Designing a minibinder against the flagellar basal body rod FlgEFG protein of Rhodothalassium salexigens

Target sequence: MTIDSAQATAIAGLQAAQTSFETSAVRLSQSAAGGAEGRIVKDIVDLRRSAVAFDANVRTVKASDEMLDTLLDRVDERA

Starting binder, 92 residues: SPKEEAIYAPDLLKEVFLEVKSFLPEYASVIDKFIAGVDLAREKVVNGGKGFEEKKEAINKAIEEDLAKIEGSPQSGKMKSLYLVVQGFLAN

In silico complex, binder last:
């Protein structure tokens, strides 16, 4: 895989993680408001997983951006 | 963990908010207020809710002021989603 492909994959993962986070938060708000007491802990765990996945994808995109910037600086050959 | 969901939910949620704060320390102010909201919801259950509506209104106002300050920032949408969670816990 090229650096561009890895970055595109990480960005897609970030978008999916954003959607999962927001969906999990809405579901938890409903169960917390008295909708489904038997689901509150499961919904909190799902929110936690979504938050961790989001953080991992942000870190991957940032690392890929820095790697690409470093490579482009070396290709810009004034030496 | 055990399936004693109602006993552990506020403590588990506070741990999630602390983790999000560690990922996104620039949102610490509003996240700390989310935690205060969960603590208030627990206090109502334990101590019967004296002054609850006044405290809830104050916390909601403080959160909304912080959300206004971060409007347009990259993660403001996530903070609004977490606010929905806090509202769910305070909705009694």

The site is a largely helical surface of the target, where nonpolar residues such as Phe21, Leu28, Ile44, Leu47 and Phe54 lie among polar ones such as Gln18, Glu22 and Arg48. The binder meets it mainly with helices 1 and 4. All structures and outcomes here are computed, and none has been measured in the laboratory. Each candidate carries one mutation and is compared with the template, the best design up to that point.

1. What happens when V20Y puts an aromatic ring on the binder's helix 1? The candidate is expected to be a weaker binder and is set aside. Valine only grazes the target's Ala51, whereas tyrosine rests on Phe21 and Ala51 and hydrogen-bonds to the Ala51 backbone. Elsewhere, packing against the target's Gly38, Val52 and Leu47 is lost, so the ring may make room for itself at the expense of the wider fit.

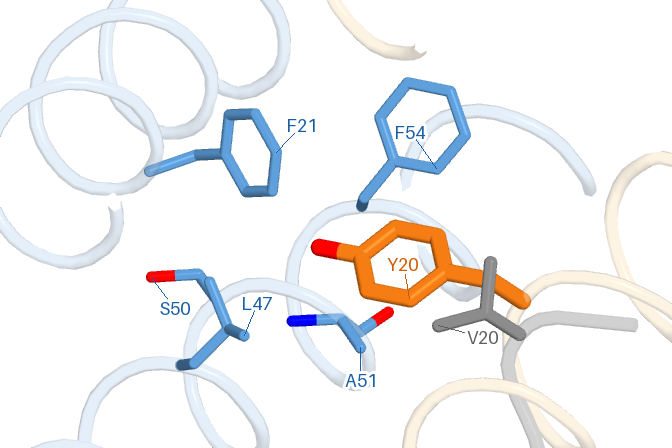
V20Y beside Phe21, Ala51 and Phe54, with the old side chain in gray, the new one in orange and target residues in blue. Here and below, any dashes link polar atoms that lie close in one sampled model; a bond that most other predictions lack is treated as absent in the text.

2. How does Q75F, in a binder loop, fare? It is predicted to strengthen binding, and this candidate becomes the template. Glutamine lies against the target's Phe54, and phenylalanine keeps that contact while also reaching Val58. The binder's Phe23 now meets Phe54 too, and its Val20 meets the target's Phe21. A nonpolar ring probably covers this greasy patch better than a polar amide.

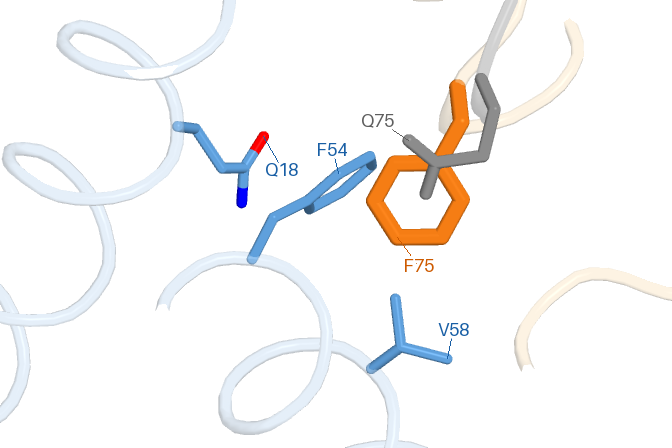
Q75F with the target's Gln18, Phe54 and Val58.

3. What does one more carbon do in V85L, on helix 4? A far weaker binder is expected, so valine stays. It sits against the target's Ala25 and Leu28, while the leucine candidate cannot be placed reliably on the target. The space may be too tight for a longer side chain, though there are no dependable new contacts to confirm it.

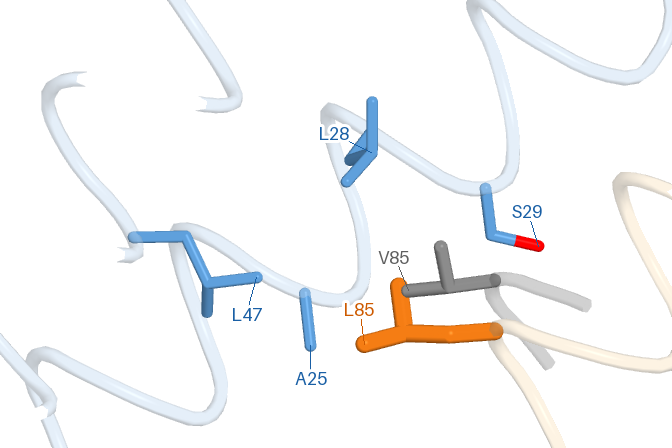
V85L among the target's Ala25, Leu28, Ser29 and Leu47.

4. Suppose A9S adds a hydroxyl to helix 1: what follows? The mutation is predicted to weaken binding and is dropped. Alanine brushes the target's Ile40 and Ile44, and serine brushes these and Val41. A hydroxyl near such hydrocarbon side chains may give up water without finding a hydrogen-bond partner, a cost that new contacts on helix 4 apparently do not repay.

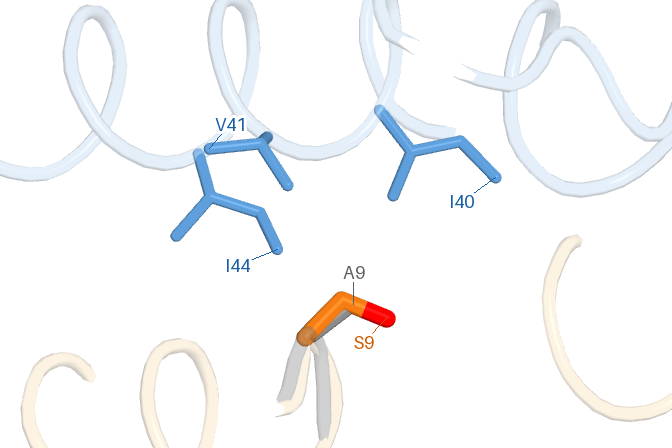
A9S near the target's Ile40, Val41 and Ile44.

5. What about E15T, also on helix 1? Binding is predicted to weaken, and the template stands. Glutamate forms a salt bridge with the target's Arg48, whereas the short, neutral threonine makes no lasting contact. Losing the charge pair is the likely cause.

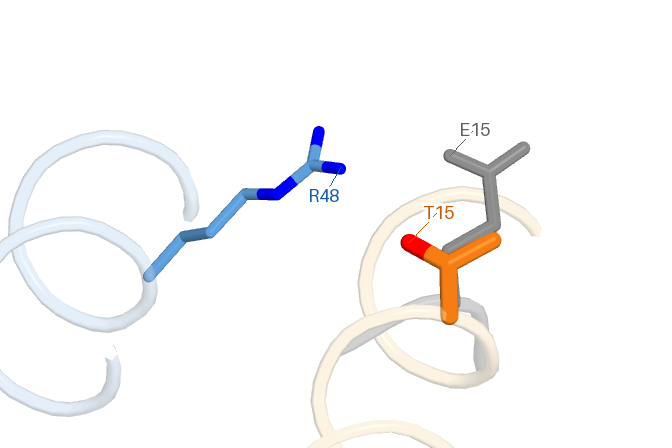
E15T and the target's Arg48.

6. How does the binder's last residue respond to N92V? This candidate is expected to be a weaker binder and is not kept. Asparagine hydrogen-bonds to the backbone of the target's Ala32. Valine's side chain cannot do so and finds no stable contact, which suggests that the amide helps fasten this end of the chain.

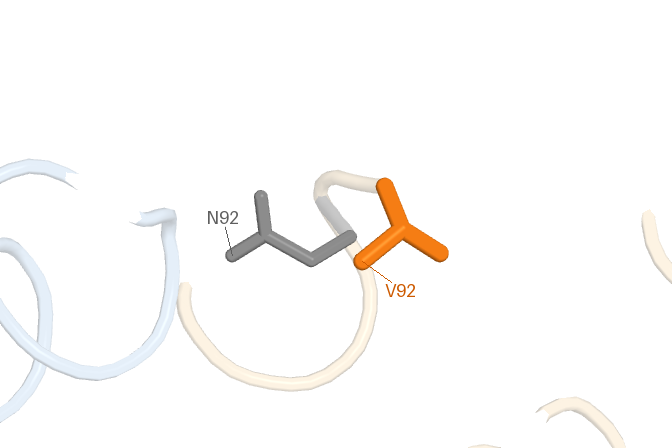
N92V, with the old binder laid onto the new pose and no target residue close enough to draw.

7. What comes of L82W, on helix 4? It is predicted to weaken binding greatly, and leucine is retained. Leucine nestles against the target's Phe21, but with tryptophan no trustworthy arrangement of the complex emerges. One reasonable inference is that the double ring is too bulky to fit between the helices.

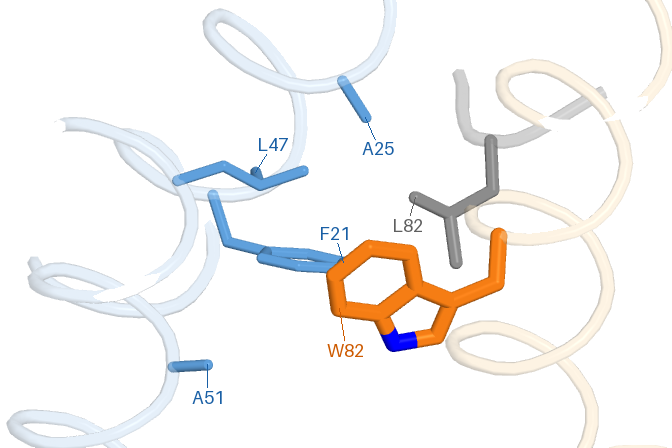
L82W with the target's Phe21, Ala25, Leu47 and Ala51.

8. And F89Y, which adds a hydroxyl to a ring on helix 4? The result is expected to be a much weaker binder, so phenylalanine remains. It contacts the target's Leu28 and Ala32, while tyrosine keeps only Ala32. That change alone hardly explains so large an effect, and the cost of bringing a polar group into nonpolar surroundings may contribute.

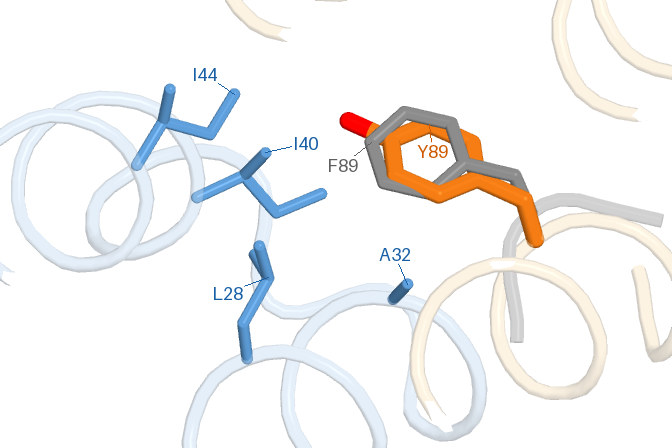
F89Y beside the target's Leu28, Ala32, Ile40 and Ile44.

9. What if S81A takes a hydroxyl away from the same helix? Predicted binding is about the same, and the template keeps serine. Both side chains only skim the target's Glu22 and Ala25, so the hydroxyl seems to contribute little in this template.

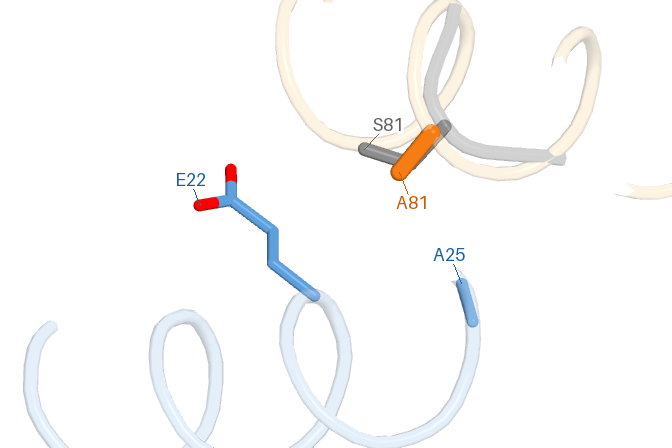
S81A near the target's Glu22 and Ala25.

10. Where does P74R, in a binder loop, lead? The candidate is expected to be a stronger binder and becomes the template. Proline has no persistent contact, while arginine reaches the target's Val61 and forms a salt bridge with Asp65. The binder's Ala91 also settles against the target's Ala33. The long, charged side chain plausibly helps, although removing proline may also let the loop adjust.

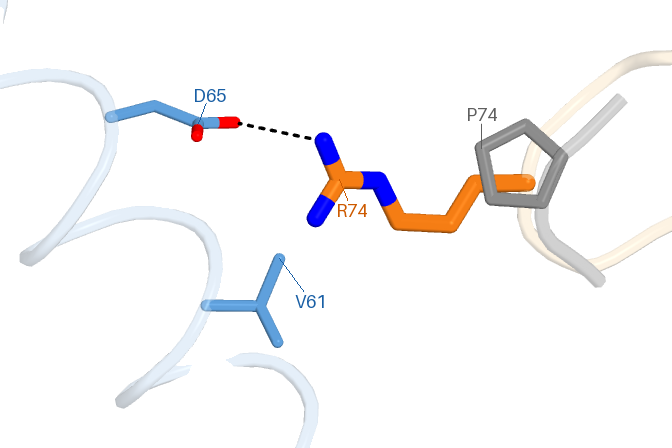
P74R with the target's Val61 and Asp65.

11. What is the effect of K78T, on helix 4? It is predicted to strengthen binding and is carried forward. Lysine lies along the target's Gln18, Phe21, Glu22 and Phe54, with a hydrogen bond to Gln18 and a salt bridge to Glu22. Threonine keeps most of that packing and hydrogen-bonds to both Gln18 and Glu22, while the binder's Phe75 gains the target's Leu14 and Gln18. The shorter residue may allow a closer fit. That seems to outweigh the loss of salt bridges, including those from the binder's Glu19 and Arg74 to the target's Arg48 and Asp65, and Glu19's approach to the target's like-charged Asp55.

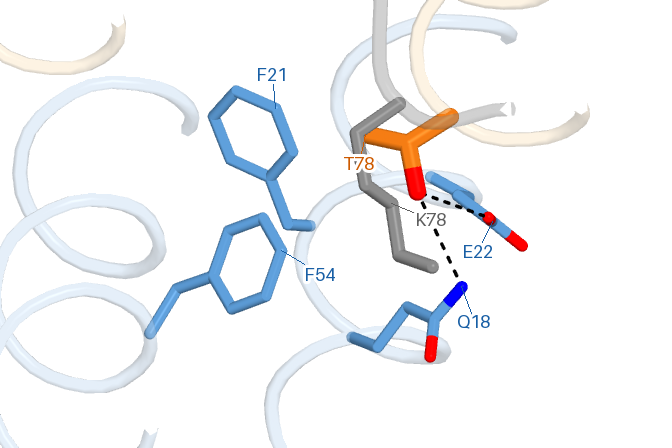
K78T among the target's Gln18, Phe21, Glu22 and Phe54.

12. How does V16M, on helix 1, compare? It is expected to bind about as well as the template, which keeps valine. Both residues rest on the target's Leu47 and Arg48, and methionine extends to Phe21 as well. The added contact brings no clear gain, perhaps because holding a flexible side chain still has its own cost.

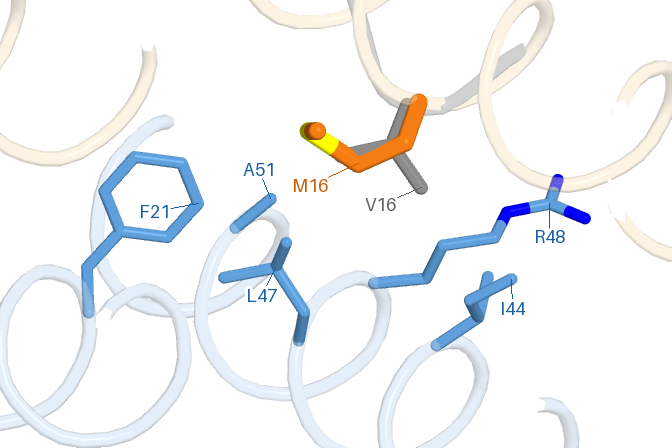
V16M beside the target's Phe21, Leu47 and Arg48.

13. What does L13Y do on the same helix? Binding is predicted to weaken sharply, and the mutation is discarded. Leucine lightly touches the target's Leu28, Ile44 and Leu47, while the tyrosine candidate has no reliable bound position. Even a lightly engaged residue may occupy a space that cannot take a larger ring with a polar tip.

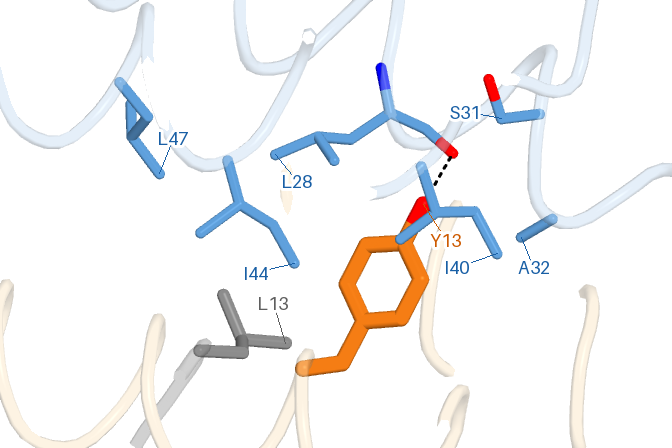
L13Y with the target's Leu28, Ile40, Ile44 and Leu47.

14. What about tyrosine in a binder loop, through P25Y? Predicted binding is essentially unchanged, so proline stays. It just reaches the target's Lys62, and tyrosine makes no consistent contact. This position appears to lie too far out for the ring to be useful.

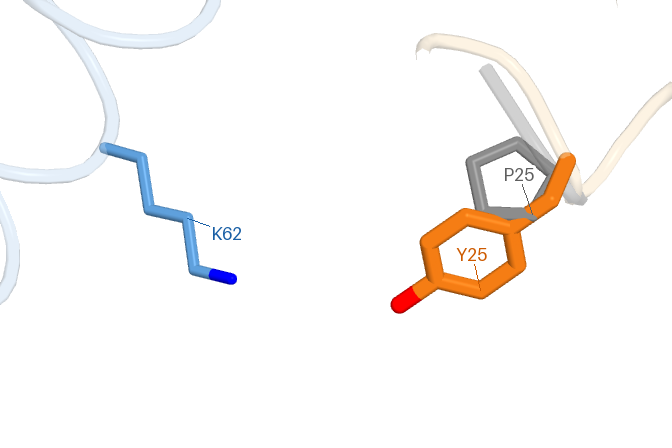
P25Y and the target's Lys62.

15. What follows when G88A adds a methyl group to helix 4? The candidate is expected to be a comparable binder and is not adopted. Glycine grazes the target's Ser29, Ala32 and Ala33, and alanine sits more fully against them. There seems to be room for the methyl, but the contacts do not explain why filling it brings no benefit.

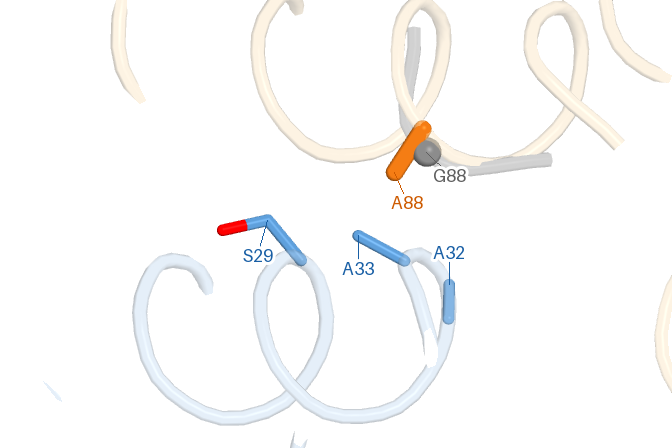
G88A near the target's Ser29, Ala32 and Ala33.

16. How does L24I, which moves a side-chain branch in a binder loop, turn out? Little change in binding is predicted, and leucine remains. Leucine covers the target's Phe54 and Val58, and isoleucine only Val58. Meanwhile the binder's Glu19 leaves the target's Asp55 and pairs again with Arg48, so losses and gains may cancel.

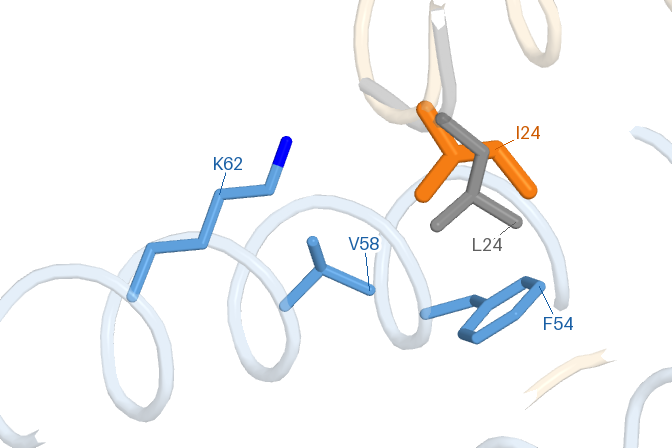
L24I with the target's Phe54, Val58 and Lys62.

17. And the same exchange on helix 1, L12I? It is predicted to leave binding much as it is, and the template is retained. Either isomer lies against the target's Ile44, suggesting that this contact is not particular about where the side chain branches.

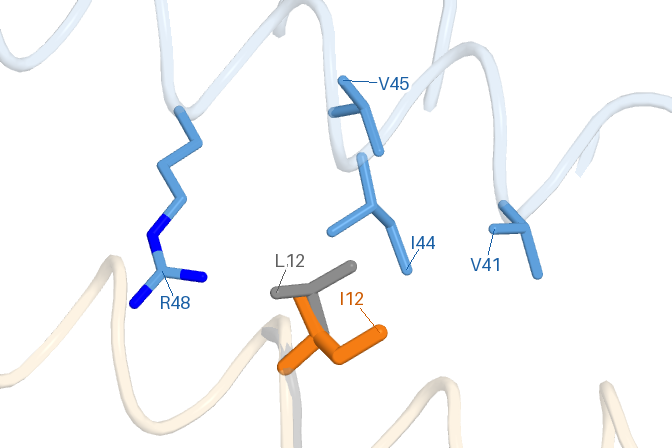
L12I beside the target's Val41, Ile44, Val45 and Arg48.

18. What happens when E5K reverses a charge on helix 1? The candidate is expected to be neither a stronger nor a weaker binder, so glutamate stays. Glutamate leans on the target's Val41, while lysine only brushes Val41 and Glu37. Neither forms a salt bridge with the target, which may be why the sign of the charge matters little.

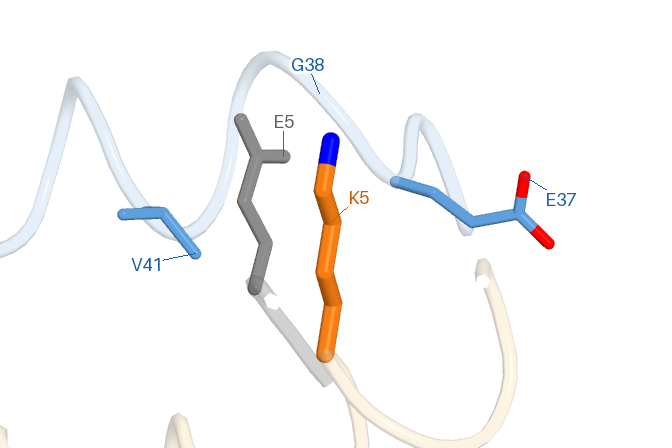
E5K near the target's Glu37, Gly38 and Val41.

The best design carries Q75F, P74R and K78T. It is expected to be a far stronger binder than the starting design, and its interface is predicted with confidence.

Final binder: SPKEEAIYAPDLLKEVFLEVKSFLPEYASVIDKFIAGVDLAREKVVNGGKGFEEKKEAINKAIEEDLAKIEGSRFSGTMKSLYLVVQGFLAN

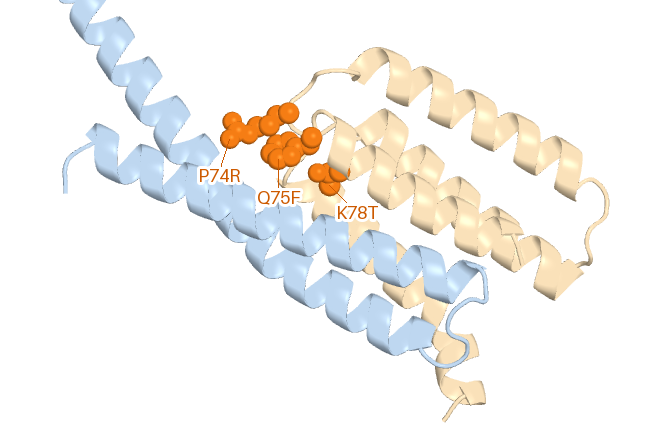
The whole final complex, with the target in pale blue, the binder in pale orange and the side chains that differ from the start as orange spheres.

What, then, does this target want from a binder? The predictions favor nonpolar side chains of well-matched size at the center: the binder's Leu82 on the target's Phe21, Val85 on Ala25 and Leu28, and Phe89 on Ala32. From helix 1, the binder's Leu12 and Val16 cover the target's Ile44 and Leu47, and they tolerate isoleucine and methionine respectively. Near the target's Phe54, the predictions favor phenylalanine at binder position 75 and a compact threonine at 78, which hydrogen-bonds to the target's Gln18 and Glu22.

Around that center, they favor keeping the binder's Glu15 paired with the target's Arg48, and its Asn92 bonded to the backbone of the target's Ala32. Arginine is preferred to proline at binder position 74, although its salt bridge does not survive into the final model. The changes tried at binder positions 5, 24, 25, 81 and 88 make little predicted difference. What the predictions discourage is extra bulk at binder positions 13, 20, 82 and 85, and hydroxyl groups facing nonpolar surface at 9 and 89.